# Nanobody swaps against an acyl carrier protein

## The starting design

The starting design is a nanobody modelled against an acyl carrier protein from a candidate division NC10 bacterium. All structures and outcomes here come from a structural model, so they are plausible predictions that no experiment has verified.

Target sequence: MQAMKEQYSPMADGGTSYETILKDIFARLEPHAKSGRELSESTDLNRDLNLDSLAVMELMFELEDRFNISVPMNLLPEVSTIGDLAKLVQRIEARRR

Starting nanobody: QVQLVESGGGLVQPGGSLRLSCAASGFTISRYVMSWVRQAPGEGFEWVSSIYGRGRIYDGDSAKGRFTTSRDDAKNTLYLQMSNLQPEDTGVYYCATTIIQFGAEPQISWGQGTQVTVSS

Folding the sequences together gives this model.
């Protein structure tokens, strides 16, 4: 588990870095953050944010447009944290090349 | 108790038009992804279009240029205006609402469908 996490970060050569994707996601999720709460990669997308289905869908469409990817919606059940989402986006973008 | 009731199907000649309606109850359609899906005889389901948010519309290949999806929030009703219908458009048209979540399986509710038959 930890070894896979470390490997994903350096795999951004020729694609978008994990940190760049993460910062983009932070910016998009700031309006959905609970009052005064700081977002981090460990922030749980369901438990720590109040995202209804519309907000989830709009976020995913924005990320698809931003990174020129298509994200299968059946993968979202496996995505728990902001970090998980950033890794998924990076992995999908890398595979399209 | 989510309910979706489609209507407006029927028999039309090629080149004709139909307007399908989907009356929703038990939820507010503007807060969910609403979709039209169709199934031709003996075939699988084909996504036709979706609408969400403030009226953003995604059209499938079959819908582009001929079908217009819209929503009347005051009536809680989804519409599909179909024009220039052809025999390959024959099938049962379903209204669906999808709840998408991180960390959980999506929930989908379907209507009963309305039959559209395009025949000369």
């Amino acid at each position: 588990m930890q070894a896979m996490k470390e490997q994903y970060s350096p795999m951004a050569d020729g694609g978008t870095s994990y940190e760049t994707i993460l910062k983009d996601i932070f910016a998009r999720l700031e309006p959905h953050a609970k009052s005064g709460r700081e977002l981090s990669e460990s922030t749980d997308l369901n438990r720590d944010l109040n995202l209804d289905s519309l907000a989830v869908m709009e976020l995913m469409f924005e990320l698809e447009d931003r990174f020129n990817i298509s994200v299968p919606m059946n993968l979202l059940p496996e995505v728990s944290t902001i970090g998980d989402l950033a890794k998924l986006v990076q992995r999908i973008e890398a595979r399209r090349r | 108790q989510v309910q979706l009731v489609e209507s407006g199907g029927g028999l039309v000649q090629p080149g004709g038009s139909l307007r399908l309606s989907c009356a929703a109850s038990g939820f507010t359609i503007s807060r969910y992804v609403m979709s039209w899906v169709r199934q031709a005889p003996g075939e699988g389901f084909e996504w036709v279009s979706s609408i969400y948010g403030r009226g953003r519309i995604y059209d499938g290949d079959s819908a582009k240029g001929r079908f217009t999806t819209s929503r009347d929030d005051a009536k809680n009703t989804l519409y599909l205006q179909m024009s220039n219908l052809q025999p390959e458009d024959t099938g049962v048209y379903y209204c669906a609402t999808t709840i998408i979540q991180f960390g959980a399986e999506p929930q989908i509710s379907w209507g009963q469908g309305t039959q559209v038959t395009v025949s000369s």

Residues are numbered sequentially along each chain, not by an antibody scheme.

The nanobody's CDR3 loop lies against a hydrophobic part of the target. Its Phe102 sits among target Leu45, Leu51, Val56, Leu59, Met60, Leu76, Val79 and Leu85, with a backbone hydrogen bond to Asn46. Binder Gly103 bonds backbone to backbone with target Leu76 and Val79, and binder Glu105 rests on target Pro77. Binder Ile100 makes a backbone hydrogen bond to target Ser53 and lies against Met57 and Met73. In CDR1, Arg31 forms a salt bridge with target Asp52, and Val33 meets target Met57.

Each step changes the template, meaning the best design so far, and is compared with it. All swaps are in the binder.

## Step 1: p.Gly53Ile and p.Thr98Ser

The pair p.Gly53Ile and p.Thr98Ser is predicted to be tolerated, scoring about level with the template. In CDR2, Gly53 has no stable contact, whereas isoleucine reaches target Leu54, Met57 and Phe61. In CDR3, serine gives up the faint touch of Thr98 on target Ser53, and Ile100 loses target Met73. The new hydrophobic packing may be offset by these losses. Neither swap is kept.

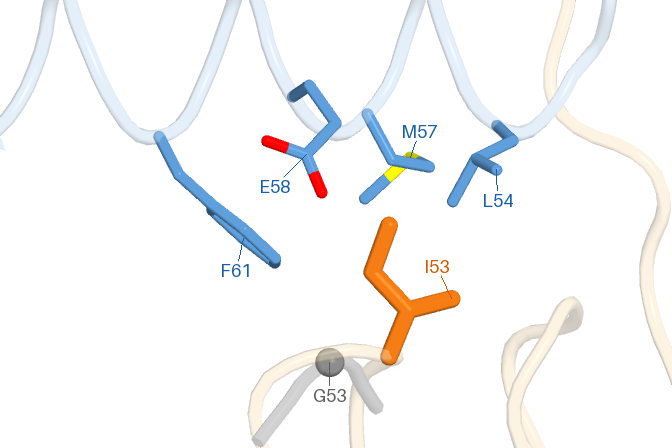
Close-up of p.Gly53Ile near target Leu54, Met57, Glu58 and Phe61, with the old binder overlaid on the new pose (old side chain gray, new orange, target residues blue). Throughout, dashed lines are the polar contacts of just the one model drawn; the discussion ignores those that don't recur across predictions.

## Step 2: p.Tyr52Gln and p.Phe102Tyr

With p.Tyr52Gln and p.Phe102Tyr, predicted affinity decreases sharply. The model finds no reliable pose, so the new contacts are unknown. Tyr52 in CDR2 has no settled contact in this template, while Phe102 is surrounded by nonpolar target side chains. Tyrosine adds a hydroxyl that would be costly to bury without a hydrogen-bond partner, making it the likelier cause.

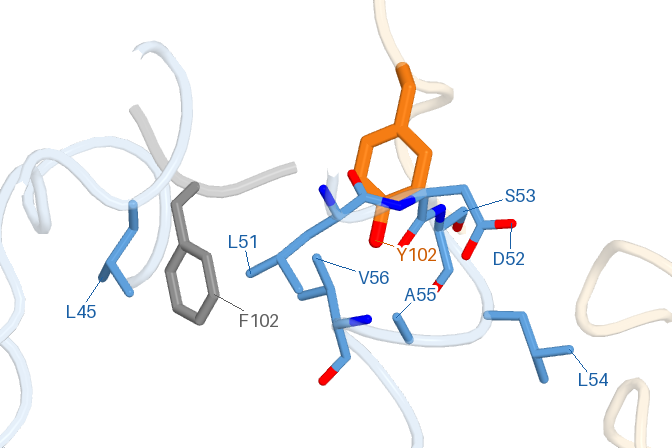
The p.Phe102Tyr swap overlaid on the template's pose, near target Leu45, Leu51 and Val56.

## Step 3: p.Phe102Tyr and p.Glu105Tyr

Combining p.Phe102Tyr with p.Glu105Tyr gives a large predicted loss. The binder cannot be placed with confidence. An aromatic ring at 105 could in principle stack on target Pro77, where the glutamate rests, but any such benefit fails to rescue a variant with a hydroxyl at 102. The template stands.

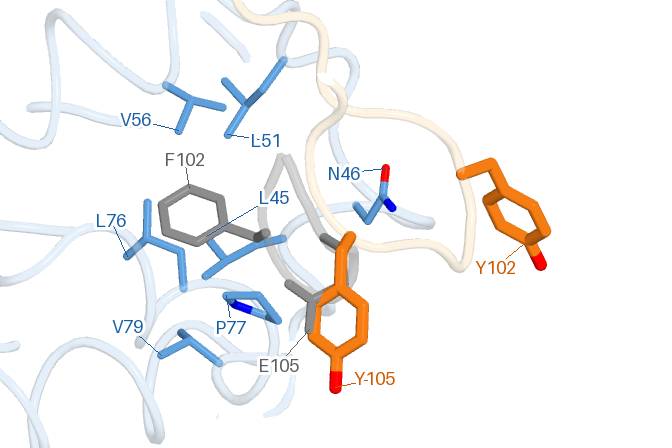
The p.Phe102Tyr and p.Glu105Tyr swaps overlaid on the template's pose, near target Leu45, Val56, Leu76 and Pro77.

## Step 4: p.Tyr58Val and p.Phe102Tyr

The variant with p.Tyr58Val and p.Phe102Tyr scores below the template. Its pose is uncertain. Binder Tyr58, in CDR2, holds no lasting contact with the target, so shrinking it removes no obvious interaction. Suspicion again falls on the polar tip of Tyr102, and both swaps are dropped.

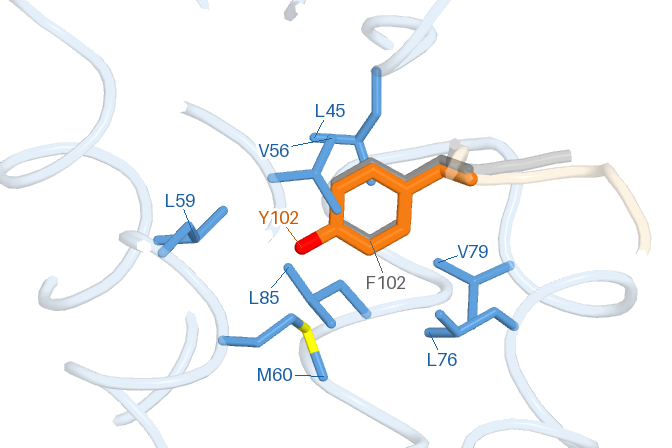
Close-up of p.Phe102Tyr with target Leu45, Val56, Leu59, Met60 and Leu85.

## Step 5: p.Tyr58Gly and p.Phe102Tyr

Together, p.Tyr58Gly and p.Phe102Tyr are predicted to be damaging. No dependable pose emerges. Glycine removes the side chain at 58 altogether and may loosen CDR2. Still, tyrosine at 102 accompanies a loss with every partner so far, which suggests that the target's hydrophobic pocket prefers an unsubstituted ring.

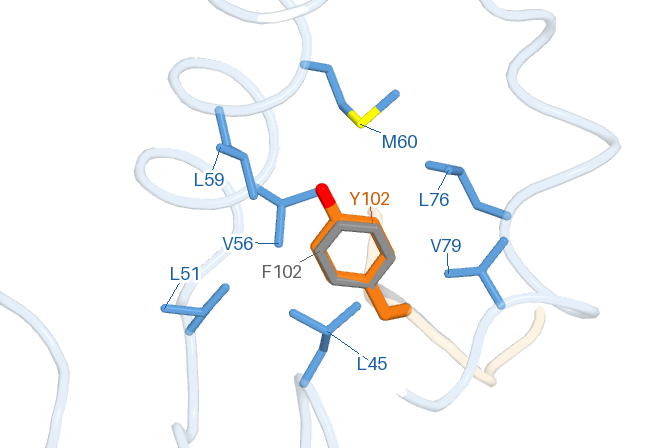
Close-up of p.Phe102Tyr with target Leu45, Leu51, Met60, Leu76 and Val79.

## Step 6: p.Ile100Phe, p.Phe102Leu and p.Ala104Ser

The CDR3 swaps p.Ile100Phe, p.Phe102Leu and p.Ala104Ser bring a predicted loss. The placement is too doubtful to give contacts. Leucine keeps 102 nonpolar but may underfill the pocket, while phenylalanine at 100 could crowd target Met57 and Met73. Ala104 only grazes target Pro77, so serine has little to disrupt. The effects cannot be separated, and the template is unchanged.

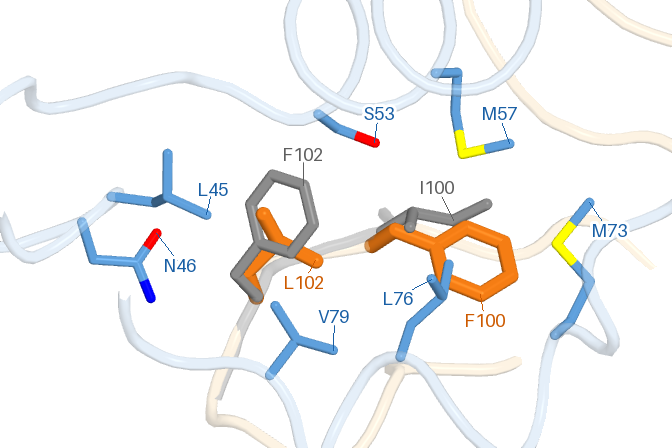
Close-up of p.Phe102Leu and p.Ile100Phe with target Leu45, Ser53, Met57, Met73 and Leu76.

## Step 7: p.Tyr32Asn and p.Ala104Leu

With p.Tyr32Asn and p.Ala104Leu, predicted affinity increases. In CDR1, Tyr32 has no stable contact, whereas the smaller, polar asparagine just reaches target Ser53. Leu104 keeps alanine's light touch on target Pro77 and also brushes Asn46. Binder Arg31 gains a backbone-to-backbone hydrogen bond with target Leu54, although Ile100 loses Met73 and Phe102 loses its bond to Asn46.

CDR1 may be settling more closely against the start of the target helix at Ser53, but neither swap is tested alone. Both enter the template.

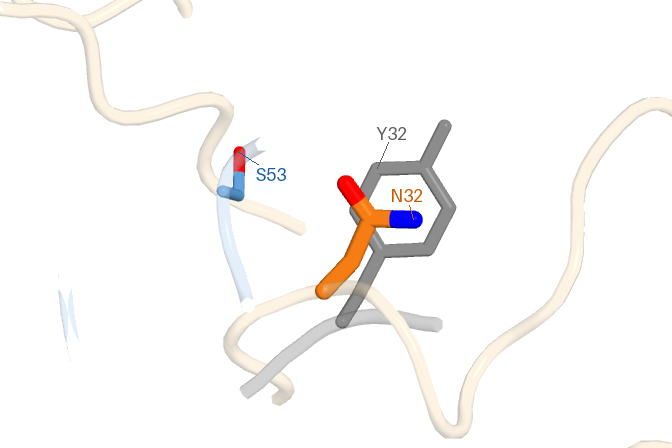
Close-up of p.Tyr32Asn beside target Ser53.

## Step 8: p.Phe102Ile and p.Gly103Ala

The pair p.Phe102Ile and p.Gly103Ala is predicted to be severely damaging. The model cannot settle on a pose. Isoleucine is hydrophobic, but it is shorter than phenylalanine and branches near the backbone, so it may not reach as deep. Alanine adds a methyl group where the Gly103 backbone meets target Leu76 and Val79, possibly obstructing those hydrogen bonds. Neither is kept.

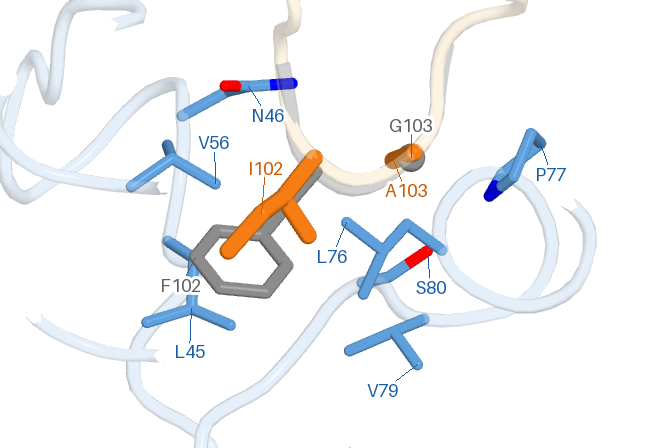
Close-up of p.Phe102Ile and p.Gly103Ala with target Leu45, Val56, Leu76 and Val79.

## Step 9: p.Ser30Arg, p.Arg56Ser and p.Leu104Ile

The variant carrying p.Ser30Arg, p.Arg56Ser and p.Leu104Ile scores below the template. The binder shifts on the target. In CDR1, position 30 trades a faint contact with target Leu54 for one with Phe61. In CDR2, Arg56 lies against target Phe61 in the template, but serine merely grazes Ser70. Ile104 presses more firmly on target Asn46 and leaves Pro77.

Binder Val33 and Tyr52 pick up target Met73, and binder Ile99 packs against Ser53. However, Arg31 loses both its salt bridge to Asp52 and its backbone bond to Leu54. The added packing apparently cannot repay these losses, and the swaps are discarded.

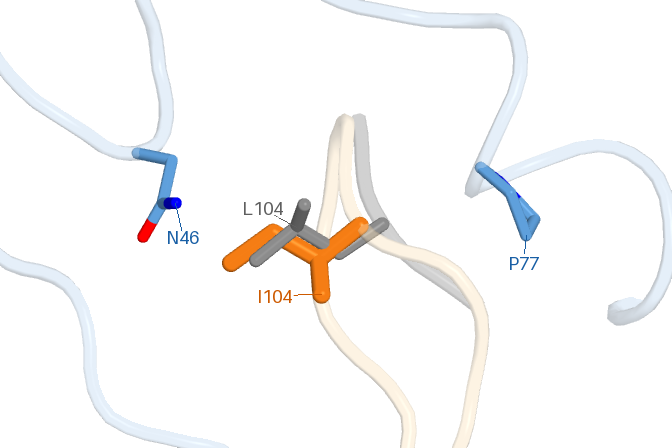
Close-up of p.Leu104Ile with target Asn46 and Pro77.

## Step 10: p.Ser30Gly, p.Phe102Trp and p.Glu105Gln

Predicted affinity decreases steeply with p.Ser30Gly, p.Phe102Trp and p.Glu105Gln. No trustworthy pose results. Ser30 only skims target Leu54, and glutamine preserves the shape of Glu105 next to target Pro77. Tryptophan is therefore the main suspect, since its double ring may be too bulky for the pocket that holds Phe102. The template stays.

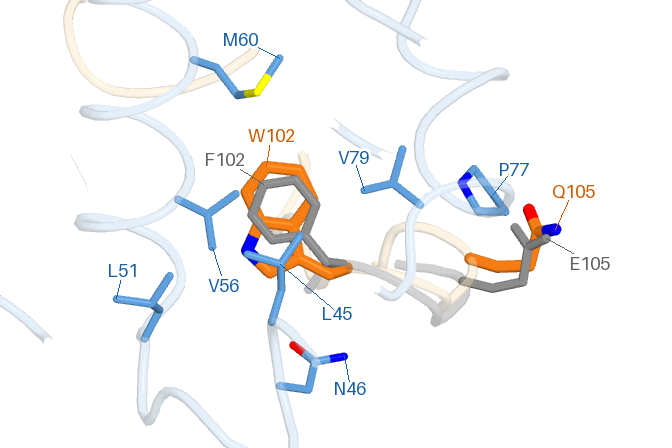
Close-up of p.Phe102Trp and p.Glu105Gln with target Leu45, Val56, Met60 and Pro77.

## Step 11: p.Ile99Leu and p.Gly103Asp

A large predicted loss follows p.Ile99Leu and p.Gly103Asp. The binder's position is unresolved. Leucine is a conservative replacement for Ile99, which hardly meets target Ser53. Aspartate brings bulk and charge to a stretch of backbone that bonds directly to target Leu76 and Val79, and is probably the more disruptive swap. Neither goes forward.

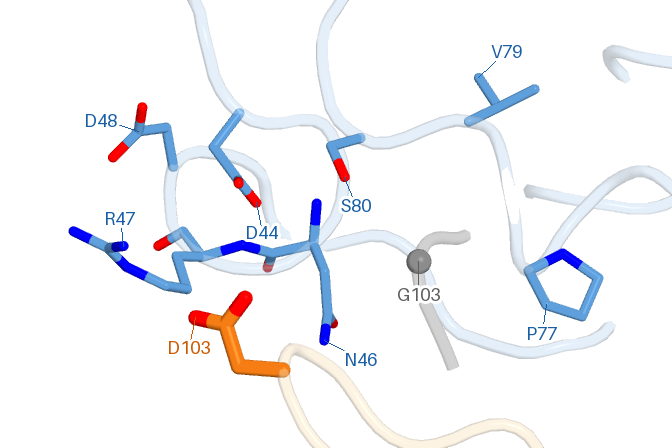
The p.Gly103Asp swap overlaid on the template's pose, near target Asn46, Pro77, Val79 and Ser80.

## Step 12: p.Phe102Asn and p.Glu105Asn

With p.Phe102Asn and p.Glu105Asn, the design scores far below the template. It has no convincing pose. A small polar amide at 102 would leave the target's leucines, valines and Met60 without a hydrophobic partner. The shorter side chain at 105 may also lose target Pro77. Both swaps are set aside.

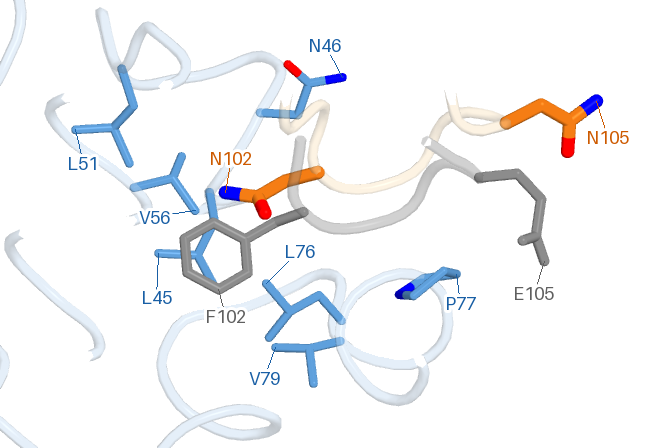
The p.Phe102Asn and p.Glu105Asn swaps overlaid on the template's pose, near target Leu45, Leu51, Val56 and Pro77.

## Step 13: p.Ile100Asn, p.Gln101Asn and p.Gly103Val

The swaps p.Ile100Asn, p.Gln101Asn and p.Gly103Val are predicted to be strongly damaging. The pose is again indeterminate. Asparagine at 100 is a poor substitute for isoleucine against target Met57, while Gln101 has only glancing contacts with target Asn46 and Leu76 to lose. Valine, like alanine and aspartate before it, may leave too little room for the backbone bonds at 103. The template is retained.

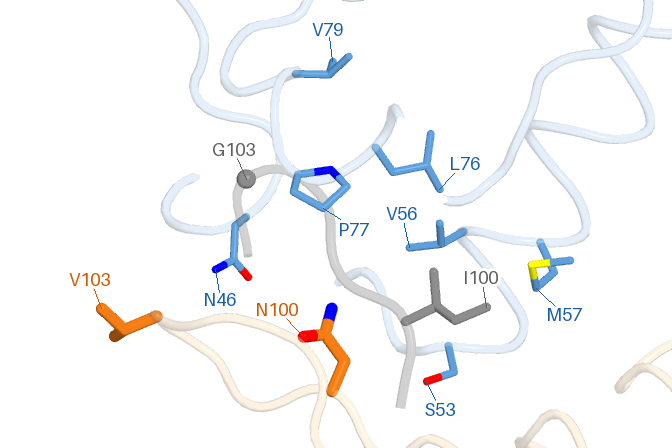
The p.Ile100Asn and p.Gly103Val swaps overlaid on the template's pose, near target Ser53, Met57, Leu76 and Val79.

## Step 14: p.Tyr52Ile, p.Phe102Ser and p.Leu104Trp

Introducing p.Tyr52Ile, p.Phe102Ser and p.Leu104Trp produces a heavy predicted loss. The new contacts cannot be read with confidence. In the current template, Tyr52 lies on target Met57 and Phe61, and isoleucine offers them less surface. Serine would leave the pocket at 102 nearly empty, while tryptophan adds bulk beside target Asn46 and Pro77. The empty pocket alone could explain the result. None is kept.

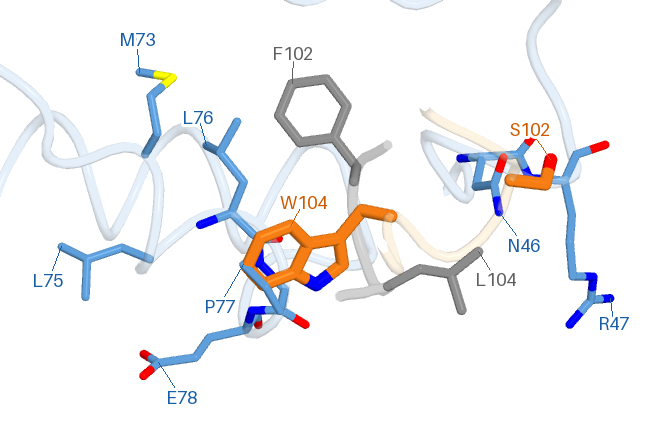
The p.Phe102Ser and p.Leu104Trp swaps overlaid on the template's pose, near target Asn46, Met73, Leu76 and Pro77.

## Step 15: p.Tyr52Trp and p.Leu104Met

The pair p.Tyr52Trp and p.Leu104Met is predicted to be advantageous. Trp52 retains the tyrosine's packing on target Met57 and Phe61 and extends it to Glu58. Met104 touches target Asn46 and Pro77 as lightly as leucine does. A broader ring covering more of the helix face is the likelier source of the gain, though methionine may contribute. Both swaps join the template.

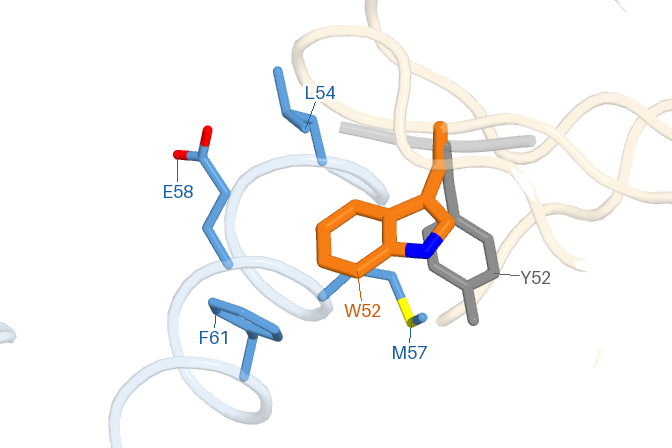
Close-up of p.Tyr52Trp with target Leu54, Met57, Glu58 and Phe61.

## Step 16: p.Ile29Phe, p.Arg54Lys and p.Ile99Met

The variant with p.Ile29Phe, p.Arg54Lys and p.Ile99Met scores above the template. Binder positions 29 in CDR1 and 54 in CDR2 make no persistent target contact before or after, and Met99 grazes target Ser53 just as isoleucine does. The contacts do not explain the gain, which might come from how the loops are supported. All three swaps are carried forward.

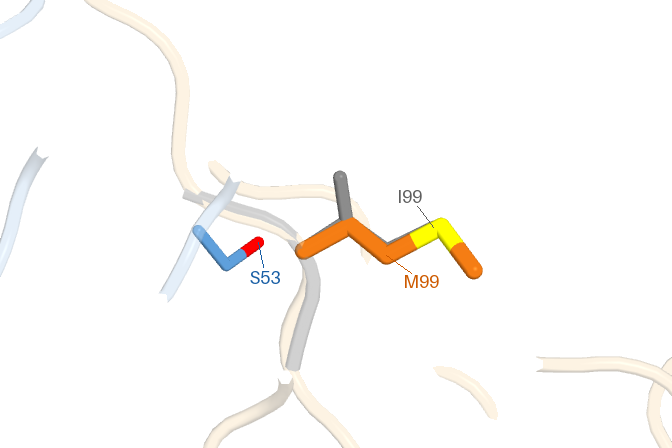
Close-up of p.Ile99Met beside target Ser53.

## The resulting design

The step 16 design is the best overall and scores far above the start, with moderate confidence in its modelled interface. It differs from the start by p.Ile29Phe, p.Tyr32Asn, p.Tyr52Trp, p.Arg54Lys, p.Ile99Met and p.Ala104Met.

Final nanobody: QVQLVESGGGLVQPGGSLRLSCAASGFTFSRNVMSWVRQAPGEGFEWVSSIWGKGRIYDGDSAKGRFTTSRDDAKNTLYLQMSNLQPEDTGVYYCATTMIQFGMEPQISWGQGTQVTVSS

In this model, binder Asn32 hydrogen-bonds to target Ser53, and Trp52 also reaches target Leu54. Binder Arg56 forms a salt bridge with target Glu58 while resting on Phe61.

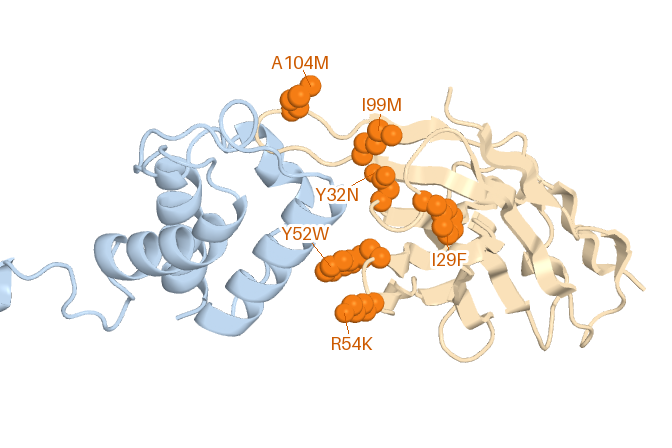
The whole final complex, with the target pale blue, the binder pale orange and side chains that differ from the start as orange spheres.

## What this target wants from a binder

The predictions favor phenylalanine at binder 102, filling the hydrophobic pocket, followed by glycine at 103, whose backbone bonds to target Leu76 and Val79. Every variant that replaces either scores lower, although each also carries other swaps. On either side, the favored designs keep hydrophobic Ile100 on target Met57 and Glu105 on target Pro77.

Along the target helix from Ser53 to Phe61, the predictions favor a broad aromatic at binder 52, a small polar residue at 32 and nonpolar Val33. Arginines at 31 and 56 pair with target Asp52 and Glu58. Position 104 makes only light contact and accepts leucine or methionine.

The changes to avoid appear to be polar, smaller or bulkier side chains at 102, any side chain at 103, and combinations that pull Arg31 away from the target. Extra packing alone does not guarantee a predicted gain.